Minibinder design against TehB

The target was the bacterial tellurite resistance protein TehB.

Target sequence: MHRVTLPDGLVEGRTTPWFTSDTVPSRLLNDHSTTCWAALRVAAGTVHFTESEGESPRNLVVSAGGDLIIVPHVKHSVSFSDDVEFAITMYVTPGNDTSLDQPAFADD

Starting minibinder: MNEEDERRDQALWALLMLLAAMTEMLDRGMAPSREEFRARLRPFDDETVRDFDRRYDAEMRRRR

A model of the two together, with the target as the first chain:
């Protein structure tokens, strides 16, 4: 098995806003990892995804309409075209909801 | 593995979750508080707060 797929039993958590070249968090451009499974979905342009560790580090190029799966605890970075639009959806175990209790987010 | 890298990864994850929450609020017609969101990110580092501010400003421009 050389392809990465989401494990069974995860549910879709929150999705980030669509990022463009001027709104992508700068840390995504540097080597980093996550603690949860995630999917990066591309709506426009191209994303280059590079893993820097793991048994078989991936180097993926994903265009509009495509996606890729982000493996927890595996260091990686992204780069992208100037016209990129992409979003990240986090996946979580049922009952271990990563949604925040957000009374502070509901300001008038 | 070092503590700085772990904190930076935690900061990124916190940022992504807060941006998702902000979008949900805006989609519901609610007004997200810049300062309350910044306060949750401030303990990490200035870069993370700047990333949030940049996105917050972009959302306010787009939705006007």
């Amino acid at each position: 098995m050389h392809r990465v797929t989401l494990p069974d039993g995860l549910v879709e958590g929150r999705t980030t806003p669509w990022f463009t070249s001027d709104t992508v968090p700068s840390r995504l451009l540097n080597d980093h990892s996550t603690t949860c499974w995630a999917a990066l979905r591309v709506a426009a342009g191209t994303v280059h995804f590079t893993e820097s560790e793991g048994e078989s580090p991936r180097n993926l190029v994903v265009s509009a309409g495509g996606d890729l799966i982000i493996v927890p605890h595996v260091k990686h970075s992204v780069s992208f075209s100037d016209d990129v639009e992409f979003a990240i959806t986090m996946y979580v175990t049922p009952g271990n909801d990563t949604s925040l209790d957000q009374p502070a987010f509901a300001d008038d | 593995m070092n503590e700085e890298d772990e904190r930076r990864d935690q900061a990124l994850w916190a940022l992504l979750m807060l941006l998702a929450a902000m979008t949900e609020m805006l989609d519901r017609g609610m007004a997200p508080s810049r300062e309350e969101f910044r306060a949750r990110l401030r303990p990490f580092d200035d870069e993370t707060v700047r990333d949030f501010d940049r996105r917050y400003d972009a959302e306010m421009r787009r939705r006007r």

All structures and binding outcomes here are computed predictions, with no experimental measurements behind them.

1. R40→L, in the binder's second helix, was predicted to be beneficial. The arginine had only grazed D101 and A104 near the target's C-terminus, whereas leucine rested against A104 and F105. Binder W13 also gained contact with target T34, and binder L16 with target I88, while binder E36 left A104. An uncharged side chain may have suited this patch better than arginine. The variant became the running best.

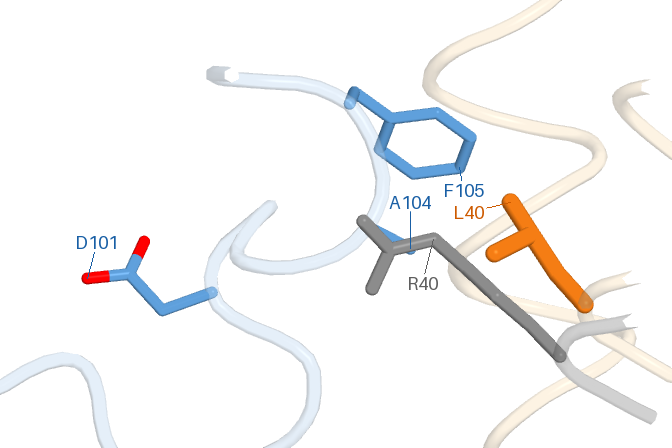
R40→L near target D101, A104 and F105, with the old side chain in gray, the new one in orange and target residues in blue. Throughout, dashed lines are the polar contacts of just the one model drawn; only those that persist from model to model count as bonds in the text.

2. L16→E, in the first helix, was predicted to be strongly deleterious. The leucine had sat against target T16, F19 and I88, a largely nonpolar surface, and with glutamate no reliable complex could be modelled. A carboxylate there would probably have had to shed water without finding a compensating charge. L16 was retained.

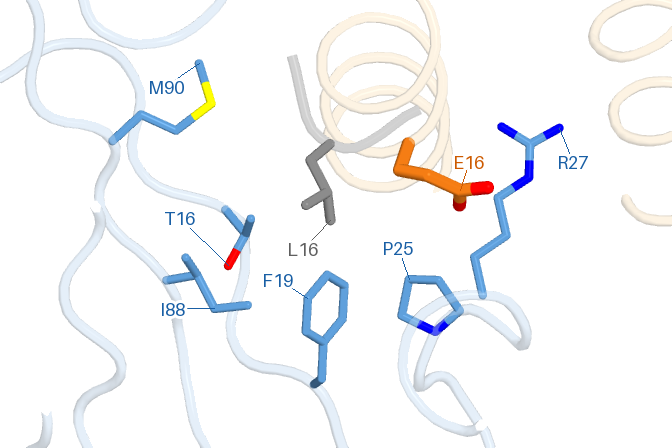
L16→E with target residues including T16, F19 and I88.

3. E36→A, in the second helix, left computed binding essentially unchanged. Neither glutamate nor alanine made a lasting contact with the target, which probably explained the tolerance. Target F105 traded its contacts with binder M25 and F37 for one with binder M17, to no apparent net effect. The mutation was not carried forward.

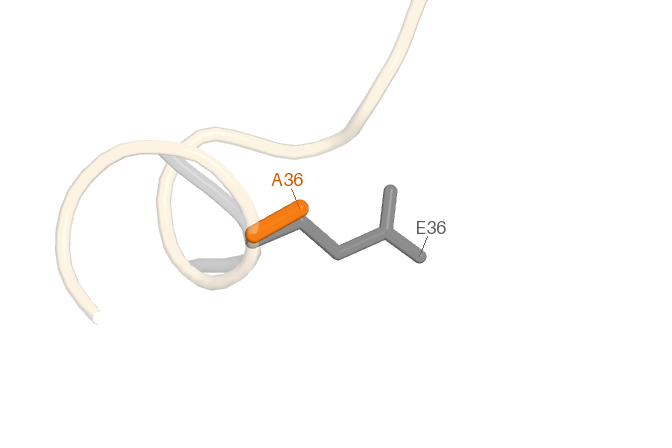
E36→A, with no target residue close enough to be drawn.

4. With D51→N, in the third helix, computed binding went down sharply. The aspartate had lain against target P25 and S26 and formed hydrogen bonds to both the backbone and the side chain of S26. The asparagine variant had no dependable bound structure. Asparagine is nearly the same size but lacks the charge and replaces an accepting oxygen with a donor group, so the site appeared to need the carboxylate itself. D51 stayed.

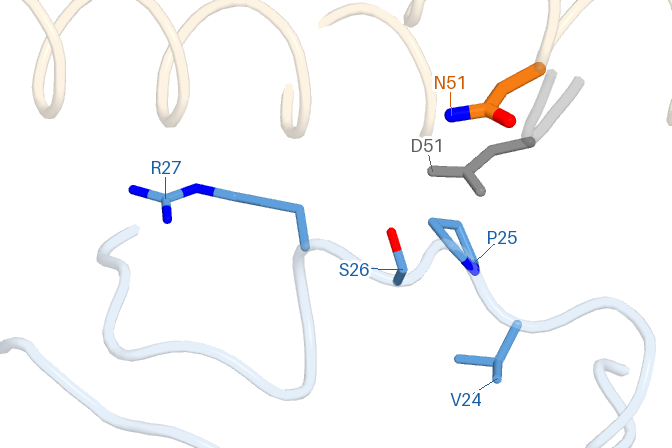
D51→N beside target V24, P25, S26 and R27.

5. L12→E, in the first helix, was predicted to weaken binding greatly. Leucine had nestled among target P25, R27, L28 and H32, in and around a short helix. The glutamate variant could not be placed on the target with confidence. Although R27 offered a positive charge nearby, the site seemed to depend on a nonpolar side chain fitting between these residues. The running best was unchanged.

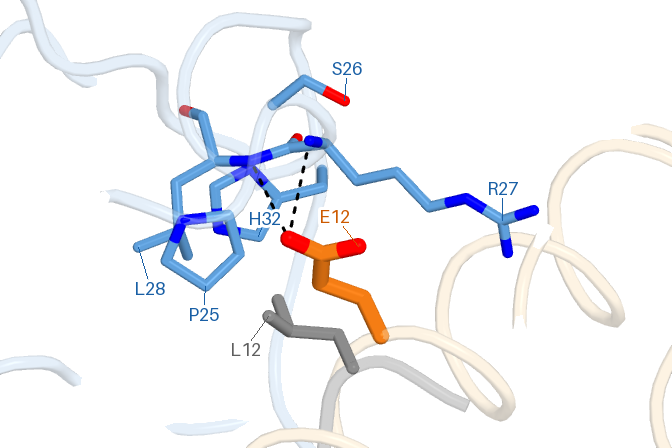
L12→E among target P25, R27, L28 and H32.

6. D9→T, also in the first helix, was predicted to be harmful. The aspartate had formed salt bridges with target R27 and K75, touched H32, and made hydrogen bonds to the backbone and side chain of S33. Threonine replaced all of this with a contact to target T34. Binder D5 picked up a salt bridge to K75 and binder T48 a hydrogen bond to R27, while binder M25 and F37 lost target F105. The new polar contacts apparently could not substitute for a carboxylate serving both basic residues, and D9 was kept.

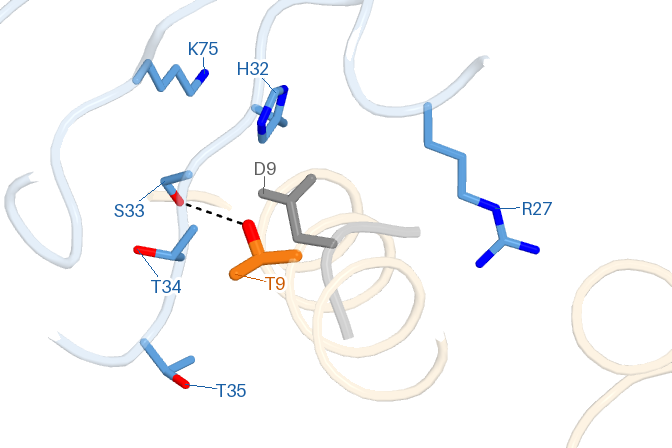
D9→T with target residues including R27, H32, S33, T34 and K75.

7. For L16→A, the predicted effect was severely deleterious. No convincing complex emerged once the leucine that met target T16, F19 and I88 had been cut back to a methyl group. Alanine adds no charge and is well suited to helices, so the likely cause was lost nonpolar bulk. Together with the glutamate result, this suggested that the position needed both size and hydrophobicity. Leucine remained.

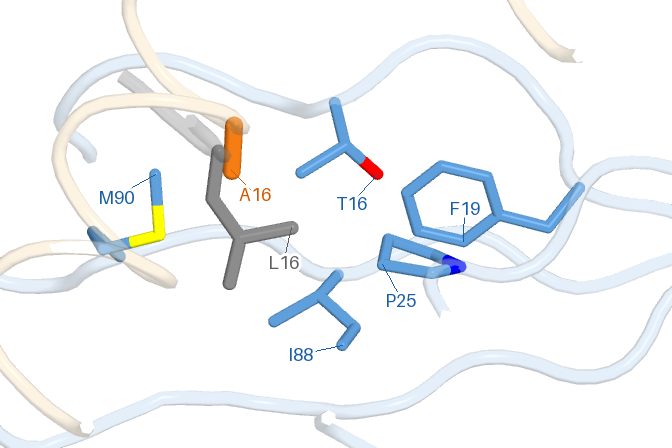
L16→A facing target residues including T16, F19 and I88.

8. R8→Y, in the first helix, sent computed binding far down. Arginine had leaned against target R27. Tyrosine kept that contact, reached target N30, and made hydrogen bonds to N30 and the R27 backbone. Binder D45 and E47 gained salt bridges to R27, but binder D9 lost its own. Binder L16 also lost target I88, and binder L40 shifted from target F105 to P103. The ring may have disturbed how the binder sat, although the contacts did not account for so large a drop. The variant was set aside.

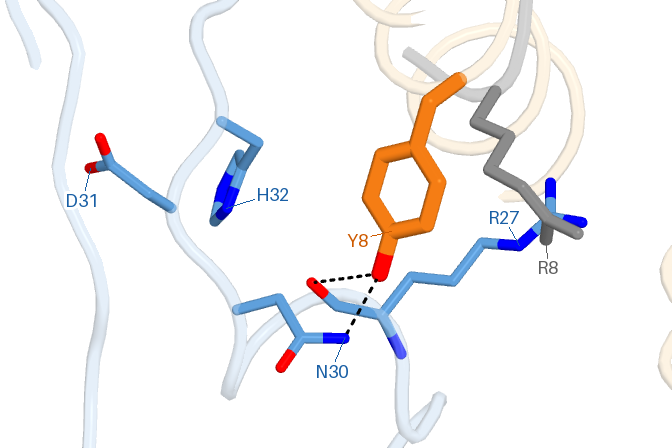
R8→Y next to target R27, N30, D31 and H32.

9. L40→F was predicted to be neutral. Phenylalanine met the same target residues as leucine, A104 and F105. The patch evidently had room for an aromatic ring but gave no reward for the extra surface, and the running best kept its leucine.

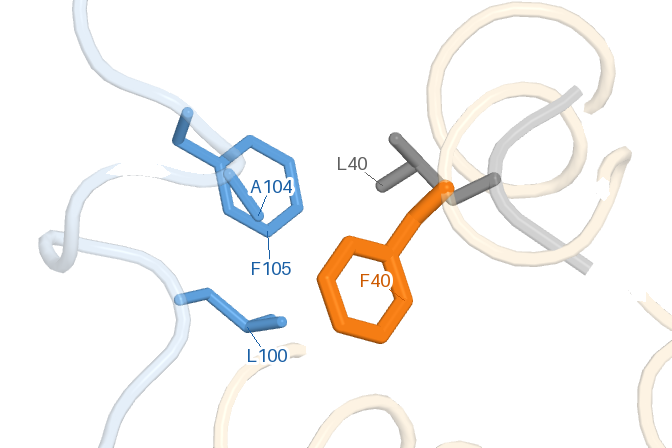
L40→F near target L100, A104 and F105.

10. L12→Y was predicted to be very harmful to binding. Leucine had fitted among target P25, R27, L28 and H32, and the tyrosine variant yielded no trustworthy binding arrangement. Its rigid ring may have been too large for that space, and its hydroxyl may have been hard to accommodate. The mutation was dropped.

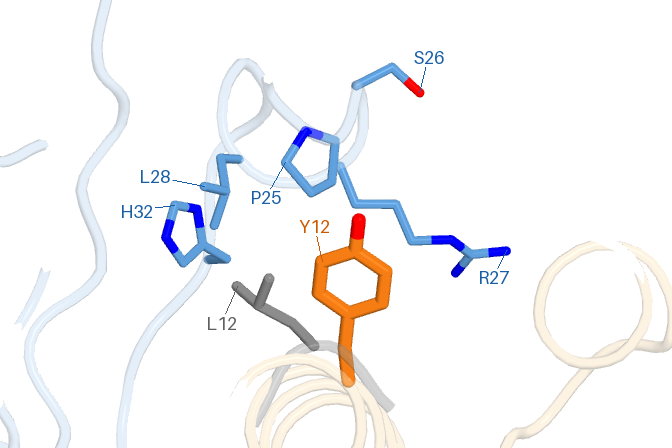
L12→Y with target residues including P25, R27, L28 and H32.

11. Computed binding fell steeply with L12→F. The position of the binder on the target was again uncertain, so no new contacts could be assigned in place of leucine's with target P25, R27, L28 and H32. Because phenylalanine lacks a hydroxyl, that group alone was unlikely to explain the tyrosine result. The three substitutions pointed to a site that required leucine's size and shape as well as its nonpolar character. L12 was retained.

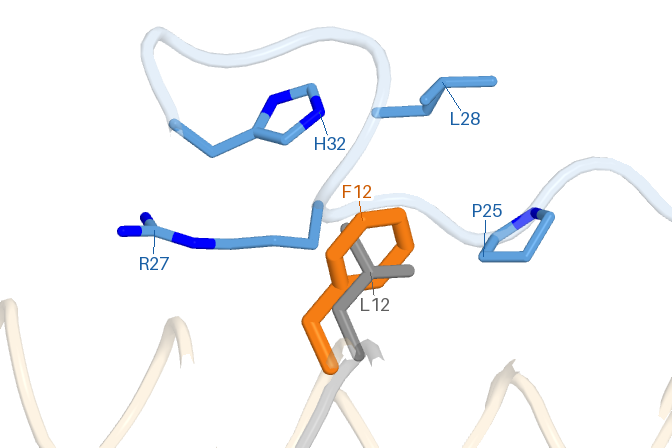
L12→F among target P25, R27, L28 and H32.

12. R8→S was predicted to weaken binding. Serine formed a hydrogen bond to target R27 where arginine had rested against it. Elsewhere, binder L16 lost contact with target I88, binder M25 with F105, and binder D51 with P25. Both replacements at position 8 removed a positive charge beside R27 and added hydrogen bonding, yet both fared worse. The long, flexible arginine may have helped seat the first helix despite the like charges, and it stayed.

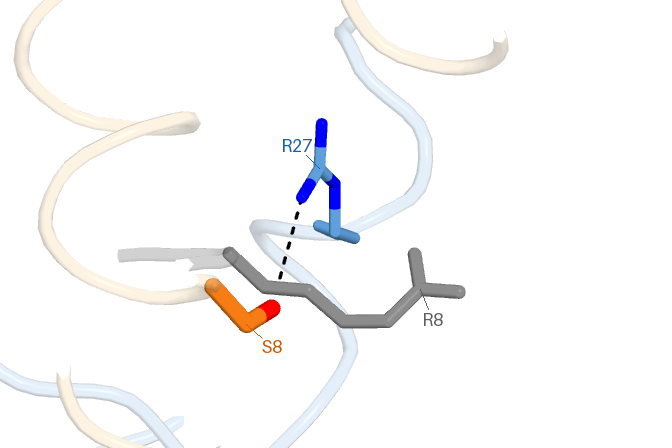
R8→S beside target R27.

13. L40→Q was predicted to be harmless, though it brought no gain. Glutamine only brushed target P103, A104 and F105, whereas leucine had made firmer contact with the last two. Since a polar residue with so little contact matched leucine, hydrophobic packing was unlikely to be the whole reason for the first variant's gain. Removing arginine may have mattered more. The running best was unchanged.

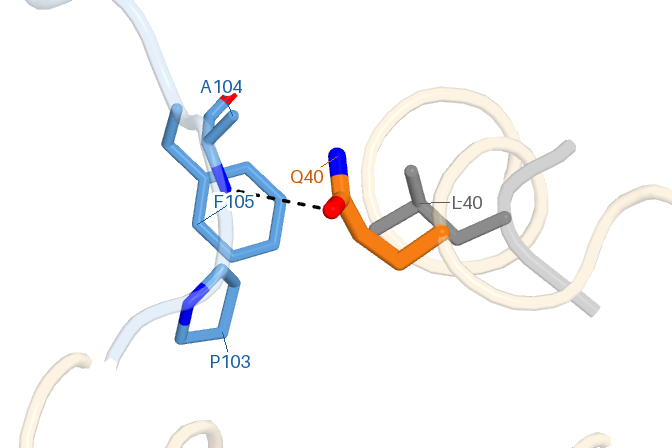
L40→Q near target P103, A104 and F105.

14. With L40→M, computed binding went up. Methionine touched target F105 but not A104, and binder F37 lost its contact with F105. Its flexible, unbranched chain may have adapted more easily to this end of the target, but the contacts themselves did not explain the improvement. This variant became the running best.

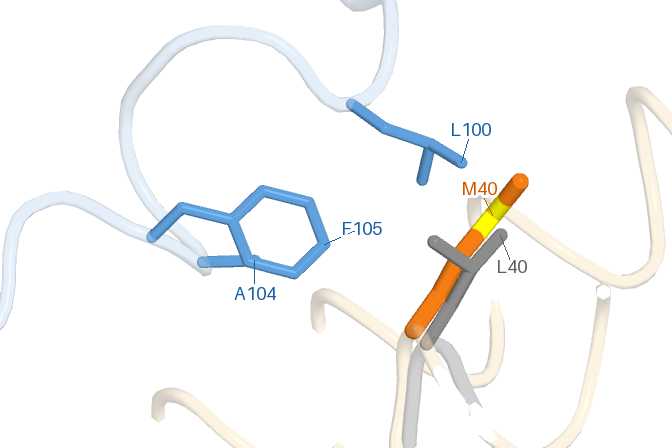
L40→M near target L100, A104 and F105.

15. M1→S, in the loop at the binder's N-terminus, was predicted to be helpful. Neither residue had a persistent contact with the target, so the interface offered no explanation. Serine often caps the start of a helix and is more at home in water than methionine, which could have helped indirectly. The mutation joined M40 in the running best.

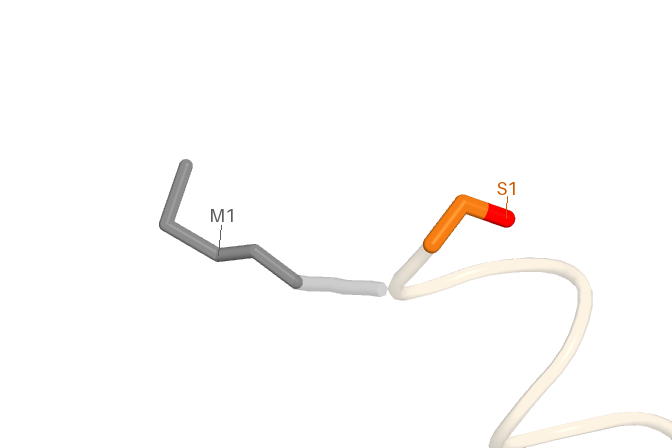
M1→S, with the old binder laid onto the new pose and no target residue close enough to be drawn.

16. W13→R, in the first helix, was predicted to weaken binding drastically. The tryptophan had covered target T34 and C36, both in a loop, and M90 on a strand. With arginine, no credible complex was obtained. The mutation probably removed a broad, flat packing surface while placing a charge against uncharged side chains. W13 was kept.

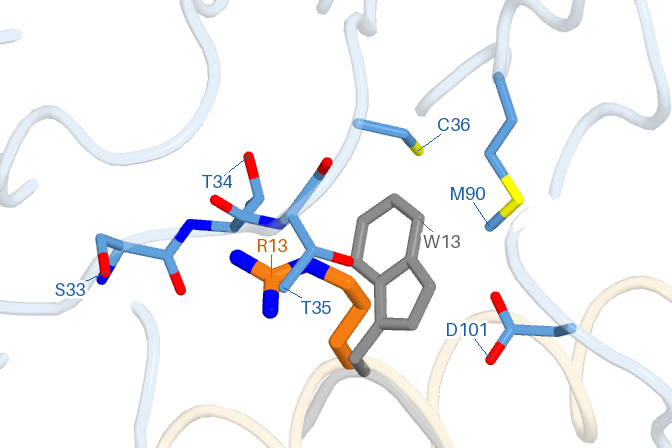
W13→R, with the variant laid onto the earlier design's pose, near target residues including T34, C36 and M90.

17. L16→E, now made in the design carrying S1 and M40, was again predicted to be highly deleterious. Leucine still met target T16, F19 and I88, and glutamate once more left the bound structure unresolved. The gains elsewhere evidently did not offset a charge on this nonpolar surface, and the mutation was discarded.

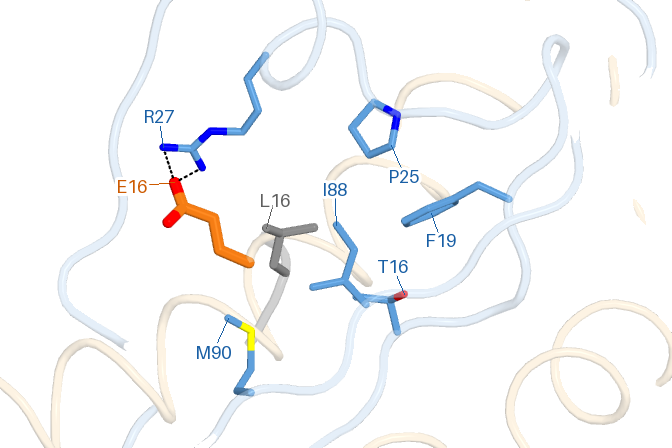
L16→E with target residues including T16, F19, I88 and M90.

The best design overall was variant 15, which differed from the start by M1→S and R40→M. It was predicted to bind far better than the starting minibinder, and its interface was modelled with confidence. Neither mutated residue was among the steady contacts in that final model, so their benefit may have been indirect.

Final minibinder: SNEEDERRDQALWALLMLLAAMTEMLDRGMAPSREEFRAMLRPFDDETVRDFDRRYDAEMRRRR

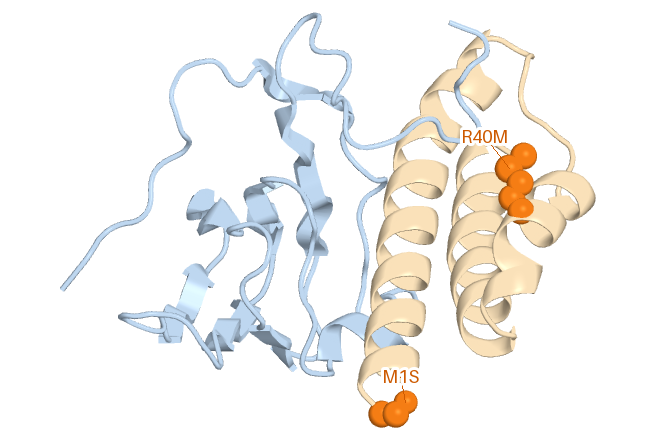
The whole final complex, with the target in pale blue, the binder in pale orange and the side chains that differ from the start as orange spheres.

For this target, the predictions favored a nonpolar face on the binder's first helix: leucine at 12 against target R27, L28 and H32, tryptophan at 13 over T34, C36 and M90, and leucine at 16 against T16, F19 and I88. They also favored aspartate at binder position 9 for target R27, K75 and S33, aspartate at 51 for target S26, and arginine at 8 alongside target R27. Binder L15, M17, L19, A20, E24, E47 and R55 were among the other modelled contacts, but their requirements went untested.

Away from this core, the predictions favored serine at position 1 and an uncharged residue at 40, with methionine the best of those tried, and they tolerated alanine at 36. They argued against charges at 12, 13 or 16, aromatic rings at 12, trimming 16 to alanine, neutralizing either aspartate, or exchanging R8 for tyrosine or serine, even where the replacement added hydrogen bonds.